# Mutating a nanobody against a pentapeptide repeat protein

The target is a pentapeptide repeat-containing protein from Anaerolineae.

Target sequence: MSQKVSREQVEKVVTSAYPKRPQLNGADLSGLDLTGMNLMGADLVEANLSGANLSEVMLGGADLRRANLRGAILTGAGLVKADLRGADLKETDLSETMLRSAKYNGTTIWPDGFDPASAGAVFED

Starting nanobody (residues numbered sequentially along each chain): QVQLVESGGGLVQAGGSLRLSCAASGSISNFQLIGWYRQAPGKQRELVAAIYFDGDIEYADSVKGRFTLSRDNAKNTVYLQMNSLKPEDTAVYYCNVDQGRSYWGQGTQVTVSS

Predicted complex (target, then binder):
């Protein structure tokens, strides 16, 4: 699924999947306003979220492996136990982000000066 | 919208016990993290205990074996039982619920005298 989708289409994916994981792997969500959305547990493997507004989004337990989050706004977002291995978070705004127990590895790209271990994220190959 | 009201803080002698309560006004069933943080004067706020959306419970190393986090879902209340208190446990304790937006209580002072 590489076609650009709308916020309304994402909302339908989430509601139709409940209580199962929303399936958004490979989706093009770039630049979307997803503010405040509940994306807990979503499969976002290799999704394009570049430049998206993810302020206050719930991404707890989401699979974000190798996702493109470059330039995304994650202010106040919840990434508790999210899988960020291989994700690109360069130039993201991680102000007030909850990263406790999120997974990352040596290929995860963080914004300059950000220390994931200090935020409670866990290194895991 | 959720409001959190903490209670149970106070002055206690070292070795003593306190139980903190955090009553929520509004649904907290859809959460990423519910827990307790503390902040001592001149220090950064730190996690004390948290329950995650998947049921896992984490404790700070400094409180393991002494503090117990629990919930009463019928009362929409989160508890922190603090046993074997030490002077270094002195801090303002804050209840936190993260639901994509983070809600915080006003804080309750715990003071442990030597």
């Amino acid at each position: 699924m590489s076609q650009k989708v709308s916020r309304e289409q994402v909302e339908k994916v989430v509601t139709s999947a409940y209580p199962k994981r929303p399936q958004l792997n490979g989706a093009d969500l770039s630049g979307l306003d997803l503010t405040g959305m509940n994306l807990m547990g979503a499969d976002l493997v290799e999704a394009n979220l570049s430049g998206a507004n993810l302020s206050e989004v719930m991404l707890g337990g989401a699979d974000l492996r190798r996702a493109n989050l470059r330039g995304a706004i994650l202010t106040g977002a919840g990434l508790v136990k999210a899988d960020l291995r291989g994700a690109d978070l360069k130039e993201t705004d991680l102000s007030e982000t909850m990263l406790r127990s999120a997974k990352y590895n040596g290929t995860t790209i963080w914004p300059d000066g950000f220390d994931p271990a200090s935020a409670g994220a866990v290194f895991e190959d | 919208q959720v409001q959190l009201v903490e209670s149970g803080g106070g002055l206690v002698q070292a070795g003593g016990s306190l139980r903190l309560s955090c009553a929520a006004s509004g649904s907290i069933s859809n959460f990423q993290l519910i827990g307790w943080y503390r902040q001592a004067p001149g220090k950064q706020r730190e996690l004390v205990a948290a329950i995650y959306f998947d049921g896992d419970i984490e404790y700070a190393d400094s409180v393991k074996g002494r503090f117990t986090l629990s919930r009463d879902n019928a009362k929409n209340t989160v508890y922190l039982q603090m046993n074997s208190l030490k002077p270094e446990d002195t801090a303002v304790y804050y209840c936190n619920v993260d639901q994509g937006r983070s809600y915080w209580g006003q804080g309750t002072q715990v003071t442990v005298s030597s």

All structures and outcomes here come from predictions, with no affinity ever measured.

## Design 1

The first mutation is proline in place of the binder's Asp98, a CDR3 residue that grazes target Gly78 and Met98. The variant's affinity is estimated to be lower than that of the starting nanobody, which remains the current lead.

Proline rests against Met98, but binder Gln32 loses a backbone hydrogen bond to target Leu59, and binder Leu47 leaves target Arg100. The rigid ring may shift how the nanobody sits.

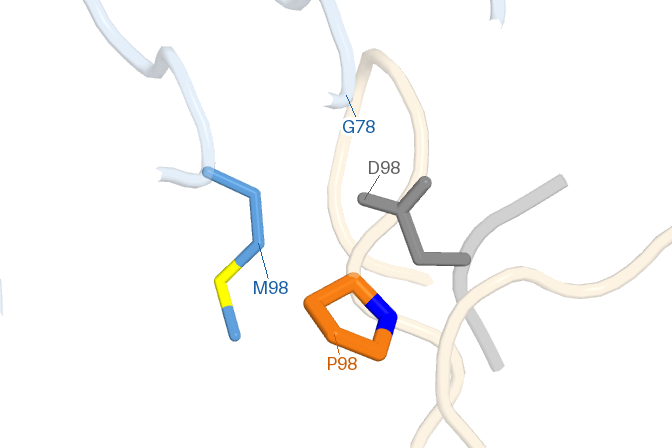
Proline in place of Asp98 near target Gly78 and Met98, with the old side chain gray, the new one orange and target residues blue. These views use one predicted model apiece and draw its polar contacts as dashes; the text counts only contacts that most of the models share.

## Design 2

Lysine goes in place of CDR3's Gly100, which brushes target Glu56, Val57, Met58 and Gly76. This appears to have little effect on predicted binding, so the current lead stays.

Lysine lies along Met58 and hydrogen-bonds to the target's Gly36 backbone, while binder Tyr37 bonds to target Arg100. Gln32 again loses its bond to Leu59, so gains and losses may cancel.

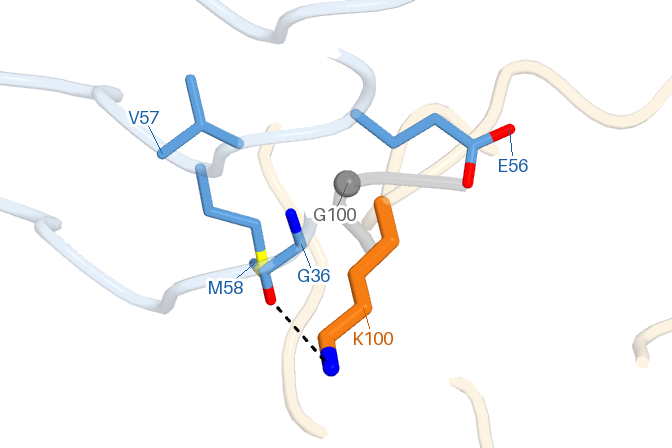
Lysine in place of Gly100, with target Gly36, Glu56, Val57 and Met58.

## Design 3

This design has glutamate in place of Gln32, isoleucine in place of Asp54 and tryptophan in place of Glu58. Gln32, in CDR1, contacts target Met40, Met58, Gly78 and Val80 and bonds to the backbone of Leu59 and Gly60. In CDR2, Asp54 and Glu58 form salt bridges with target Lys81 and Arg100, respectively.

When you put all three in, predicted affinity falls sharply, and none is kept. The binder has no reliable placement. Removing both salt bridges could be costly, but no single mutation can be blamed.

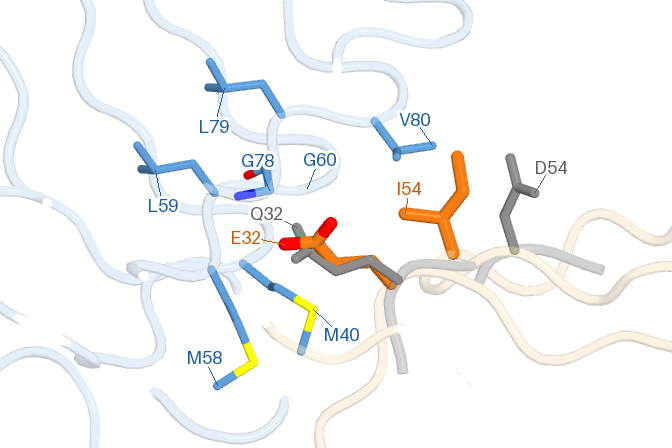
Glutamate in place of Gln32 and isoleucine in place of Asp54, with target Met40, Met58, Leu59, Gly60, Gly78, Leu79 and Val80.

## Design 4

The binder gets tyrosine in place of Leu33, glycine in place of Phe53 and threonine in place of Glu58. Leu33, in CDR1, skims target Val80, Met98 and Arg100. Phe53, in CDR2, covers target Met40, Gly60, Gly61, Val80 and Lys81, and Glu58 pairs with Arg100.

Its modelled grip is greatly loosened, so the current lead stands. No trustworthy arrangement emerges. Deleting the broad Phe53 ring is a plausible cause, though the other mutations may contribute.

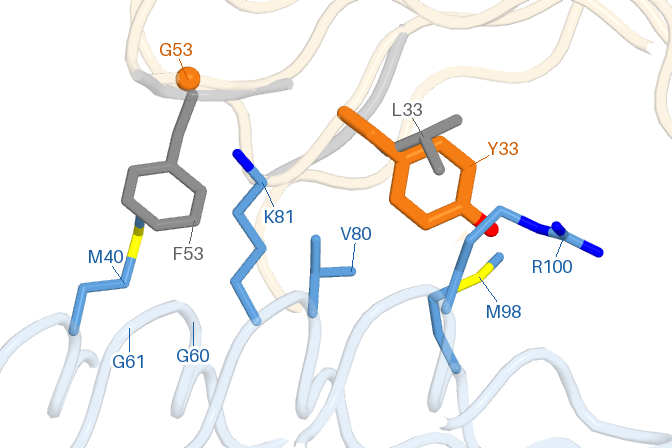
Glycine in place of Phe53 and tyrosine in place of Leu33, overlaid on the earlier pose beside target Met40, Gly60, Gly61, Val80, Lys81, Met98 and Arg100.

## Design 5

Here the binder has tyrosine in place of Leu33, glutamine in place of Asp54 and alanine in place of Gly100. Asp54 pairs with target Lys81, while the other two make only glancing contacts.

The expected effect on affinity is strongly detrimental, and the set is dropped. The complex is too uncertain to interpret. Crowding at 33 and loss of charge at 54 are both possible causes.

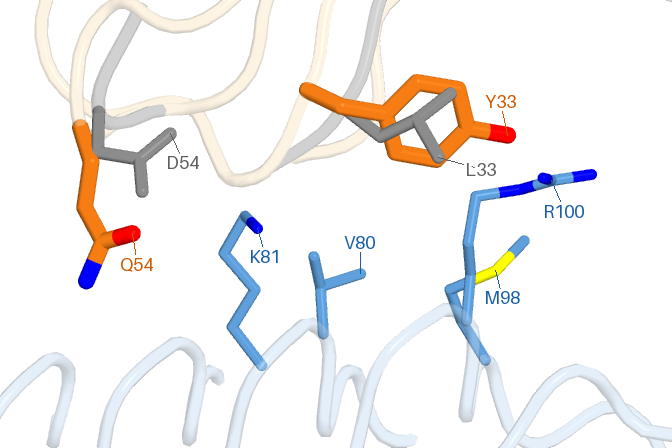
Tyrosine in place of Leu33 and glutamine in place of Asp54, with target Val80, Lys81, Met98 and Arg100.

## Design 6

This one combines glutamate in place of Gln32, methionine in place of Ile34 and phenylalanine in place of Asp98. Gln32 bonds to the target's Leu59 and Gly60 backbone, Ile34 in CDR1 has no lasting target contact, and Asp98 grazes target Gly78 and Met98.

The variant's affinity is estimated to be higher than the current lead's, so all three carry forward. Glu32 bonds to the backbone of target Leu79 and Val80, and Phe98 lies against target Ala77, Gly78 and Met98. Met34 stays off the interface, while binder Asn30 gains a hydrogen bond to target Asn38.

A carboxylate suits exposed backbone NH groups, and an aromatic ring suits a nonpolar patch. Either could help, but neither is tested alone.

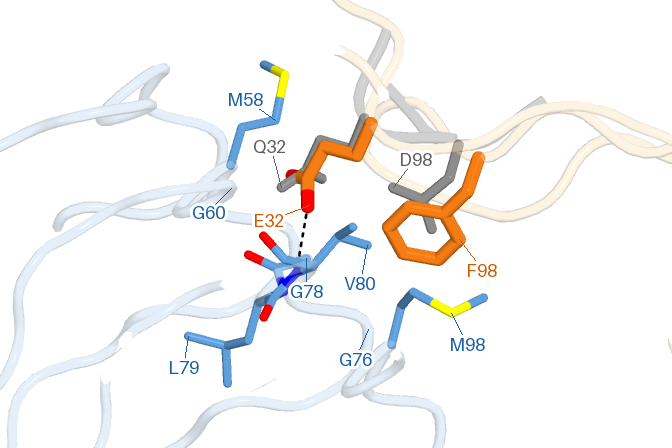
Glutamate in place of Gln32 and phenylalanine in place of Asp98, with target Met58, Gly60, Gly76, Gly78, Leu79, Val80 and Met98.

## Design 7

Arginine goes in place of the binder's Leu33, which lightly touches target Val80 and Arg100. This appears to impair predicted binding severely, and leucine stays.

The arginine reaches target Met98 but brings its positive charge close to target Arg100, so repulsion is a likely cause. Binder Tyr52 trades its hydrogen bond to target Ser101 for one to Arg100, and binder Leu47 loses contact with Arg100.

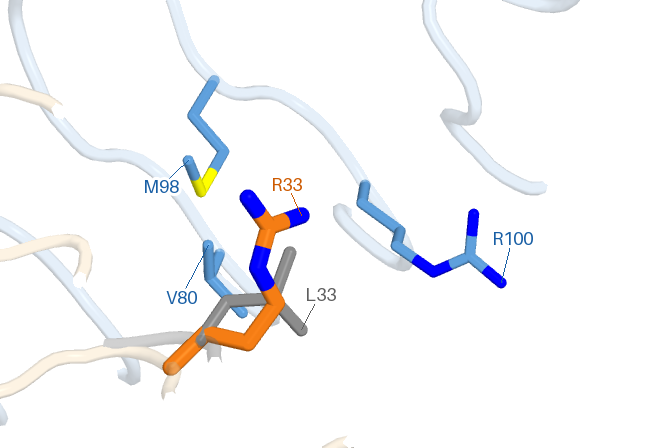
Arginine in place of Leu33, with target Val80, Met98 and Arg100.

## Design 8

Next is tyrosine in place of the binder's Gly100, which skims target Glu56, Met58 and Gly76. When you put it in, predicted affinity rises, and this becomes the current lead.

The ring settles against target Gly36, Asn38 and Met58, although binder Tyr52 loses its bond to Ser101. Lysine reached this area without a net gain, so a broad, flat side chain may cover it better than a flexible, charged one.

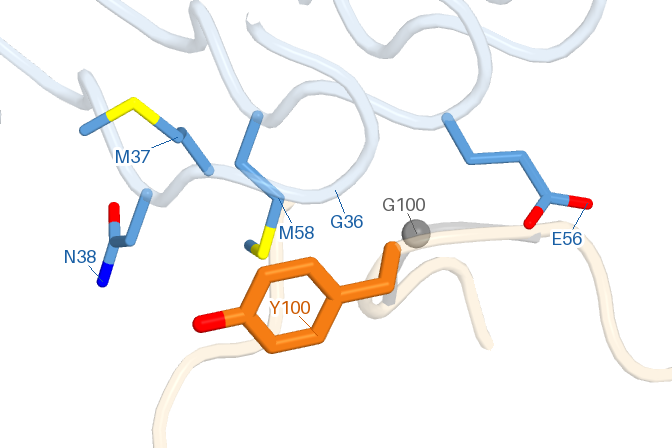
Tyrosine in place of Gly100, with target Gly36, Met37, Asn38, Glu56 and Met58.

## Design 9

The binder is altered with aspartate in place of Asn30, a CDR1 residue just within reach of target Asn38, Met40 and Met58. Its predicted grip stays about as it was, and the mutation is not kept.

Aspartate hydrogen-bonds to Asn38. A bond at the interface's edge may add little because water can satisfy the same groups.

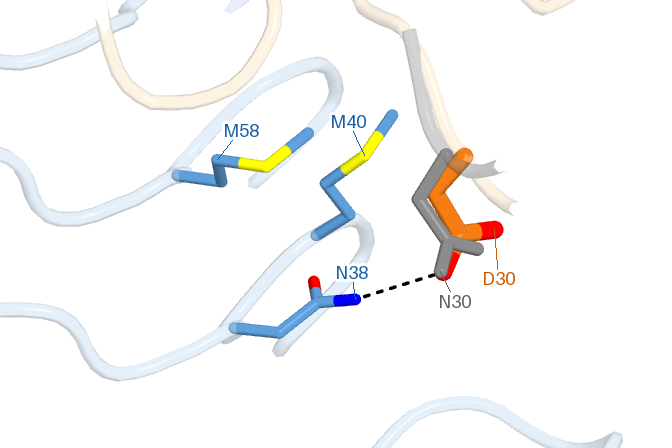
Aspartate in place of Asn30, with target Asn38, Met40 and Met58.

## Design 10

Tryptophan goes in place of the binder's Glu58, the salt-bridge partner of target Arg100. The expected effect on affinity is beneficial, and Trp58 joins the current lead.

Tryptophan only brushes Arg100, but binder Tyr52 now rests against target Ser101 and regains its hydrogen bond there. The benefit may be indirect, through the positioning of Tyr52. The salt bridge is dispensable in this background, and a mutation from design 3's unsuccessful set can help in another setting.

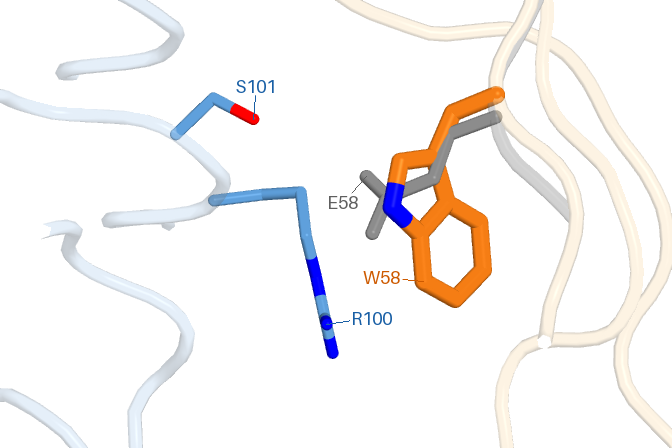
Tryptophan in place of Glu58, with target Arg100 and Ser101.

## Design 11

This design has methionine in place of Gln99, a CDR3 residue in slight contact with target Met58. Its affinity is estimated to be close to that of the current lead, which keeps glutamine.

Methionine sits more snugly against Met58. Binder Glu32 and Tyr100 already contact that residue, perhaps leaving little to gain.

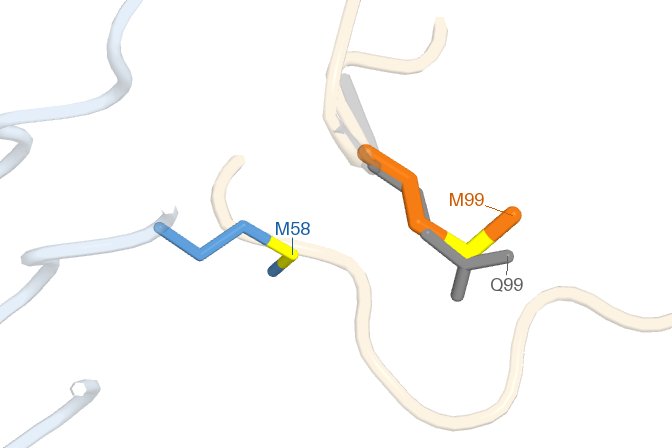
Methionine in place of Gln99, with target Met58.

## Design 12

The mutations are valine in place of Asn30, tryptophan in place of Phe31 and phenylalanine in place of Asp54. Both CDR1 residues graze target Met40 and Met58, with Asn30 also near Asn38, while Asp54 pairs with target Lys81.

Together they appear to weaken predicted binding greatly, and all are discarded. Val30 and Trp31 keep the same light contacts. Phe54 finds no stable partner, and neighboring Phe53 loses Lys81 too. That makes position 54 the main suspect, although it is not isolated.

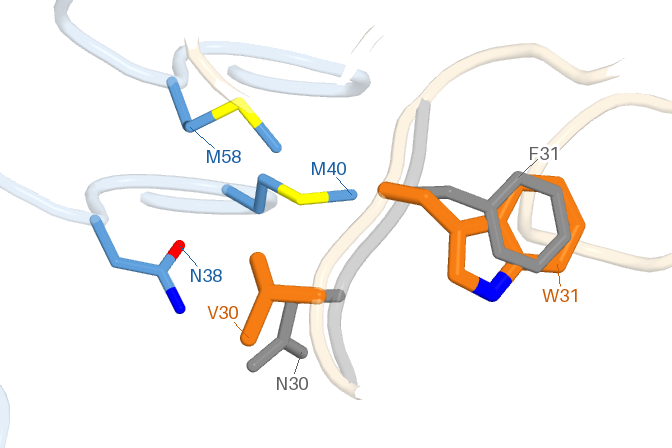
Valine in place of Asn30 and tryptophan in place of Phe31, with target Asn38, Met40 and Met58.

## Design 13

Lysine goes in place of the binder's Glu32. In the current lead, this glutamate nestles among target Met40, Met58, Gly60, Gly78 and Val80 and bonds to the backbone of Leu59, Gly60, Leu79 and Val80.

When you put lysine in, predicted affinity plummets, so glutamate stays. The model finds no dependable binding position. Glutamine and glutamate can both accept hydrogen bonds, whereas lysine's charged tip only donates them, which probably mismatches this site.

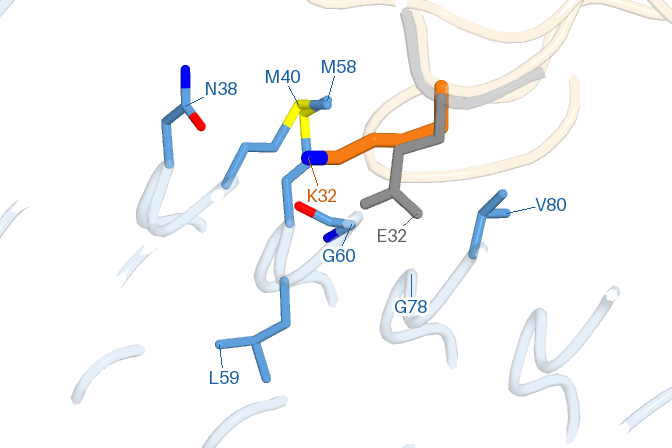
Lysine in place of Glu32, overlaid on the earlier pose beside target Asn38, Met40, Met58, Leu59, Gly60, Gly78 and Val80.

## Design 14

The binder gets arginine in place of Phe53, serine in place of Phe98 and tryptophan in place of Tyr100. On the target, the old rings cover the patch around Gly60 and Val80, the Ala77/Gly78/Met98 patch and the Gly36/Asn38/Met58 patch, respectively.

Its computed grip is drastically loosened, and the current lead is unchanged. No convincing complex results. Two rings disappear, a third grows, and a positive charge may land near target Lys81, but these effects cannot be separated.

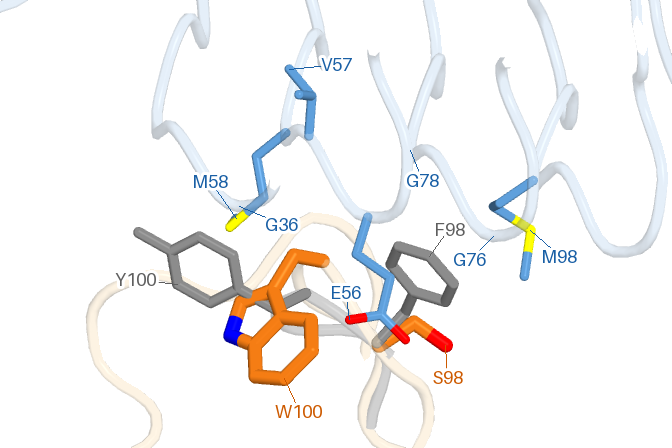
Tryptophan in place of Tyr100 and serine in place of Phe98, overlaid on the earlier pose beside target Gly36, Glu56, Val57, Met58, Gly76, Gly78 and Met98.

## Design 15

Asparagine alone goes in place of the binder's Phe53, which spans target Met40, Gly60, Gly61, Val80 and Lys81. The expected effect on affinity is heavily detrimental, so phenylalanine stays.

Asparagine retains only Met40. The target's glycines leave a flat stretch of backbone that a ring can cover and a short polar group probably cannot.

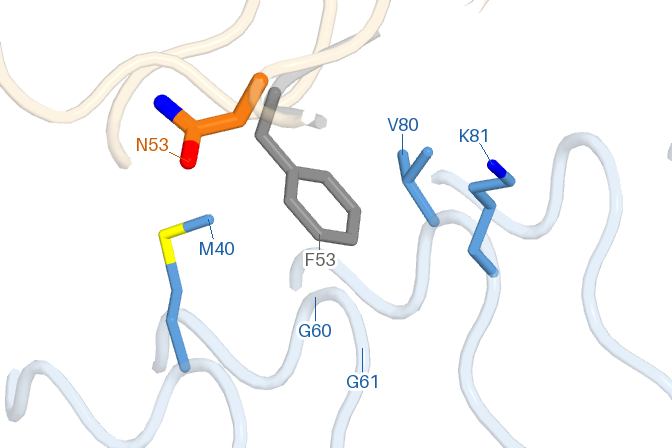
Asparagine in place of Phe53, with target Met40, Gly60, Gly61, Val80 and Lys81.

## Design 16

Now glutamate goes in place of Phe53, whose patch includes the positively charged target Lys81. The variant's affinity is estimated to be far below the current lead's, and it is set aside.

Its placement is unreliable. Any attraction to Lys81, already paired with binder Asp54 and Asp56, seems unable to offset putting a charge on a largely nonpolar surface.

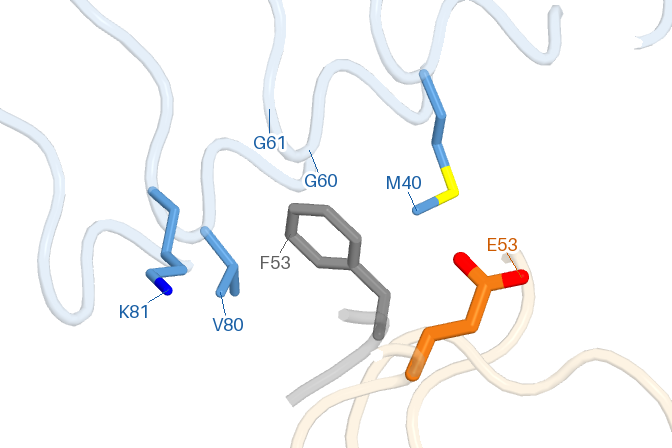
Glutamate in place of Phe53, overlaid on the earlier pose beside target Met40, Gly60, Gly61, Val80 and Lys81.

## Design 17

Valine goes in place of Phe53, over the same stretch from target Met40 to Lys81. This appears to impair predicted binding, though less than asparagine or glutamate, and is not kept.

Valine also holds only Met40. Being nonpolar probably softens the loss, but it lacks the ring's reach.

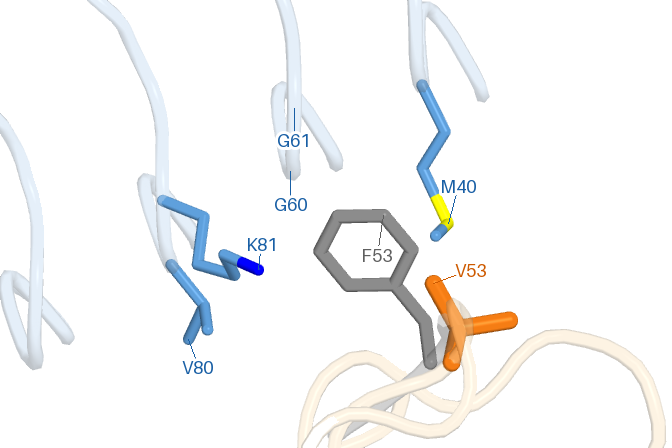
Valine in place of Phe53, with target Met40, Gly60, Gly61, Val80 and Lys81.

## Design 18

Tryptophan alone goes in place of the binder's Phe31, which grazes target Met40 and Met58. When you put it in, predicted affinity holds, and the current lead keeps phenylalanine.

The larger ring makes the same faint contacts. This suggests that design 12 suffered from its mutations at 30 or 54.

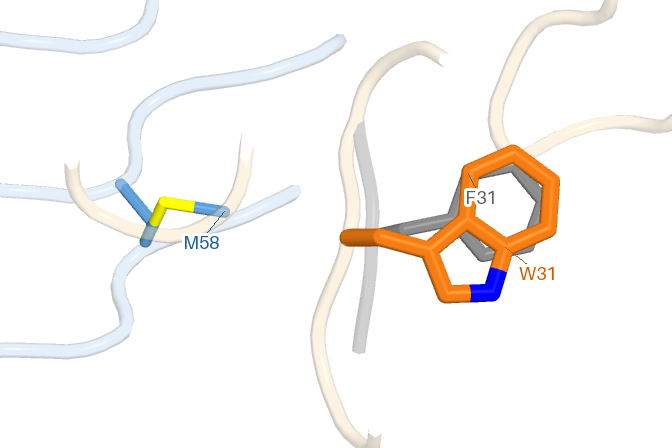
Tryptophan in place of Phe31, with target Met58.

## What this target wants from a binder

The best overall is design 10, carrying Glu32, Met34, Trp58, Phe98 and Tyr100. Its interface is modelled with confidence, and it is predicted to bind far better than the starting nanobody.

Final sequence: QVQLVESGGGLVQAGGSLRLSCAASGSISNFELMGWYRQAPGKQRELVAAIYFDGDIWYADSVKGRFTLSRDNAKNTVYLQMNSLKPEDTAVYYCNVFQYRSYWGQGTQVTVSS

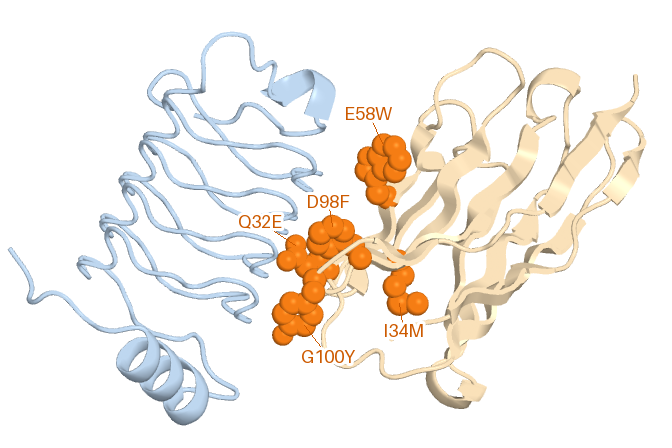
The final complex, with the target pale blue, the binder pale orange and side chains that differ from the start as orange spheres.

The predictions favor a hydrogen-bond acceptor at binder position 32, facing the target backbone at Leu59, Gly60, Leu79 and Val80. Around it they favor aromatic rings: Phe53 over target Met40, Gly60, Gly61 and Val80, Tyr100 against Gly36, Asn38 and Met58, and Phe98 against Ala77, Gly78 and Met98. Phe53 and Tyr100 have support from single mutations, while Glu32 and Phe98 arrived together with Met34.

They also favor keeping binder Asp54 and Asp56 beside target Lys81, although neither is tested alone. Target Arg100 is well served by binder Leu33, Leu47 and Tyr52, with tryptophan preferred over glutamate at 58 and Tyr52 bonding to target Ser101.

The things to avoid, by these predictions, are a positive charge at binder 32 or 33, a small or polar residue at 53 and proline at 98. The single mutations tried at 30, 31 and 99 make little predicted difference, even when they add a contact.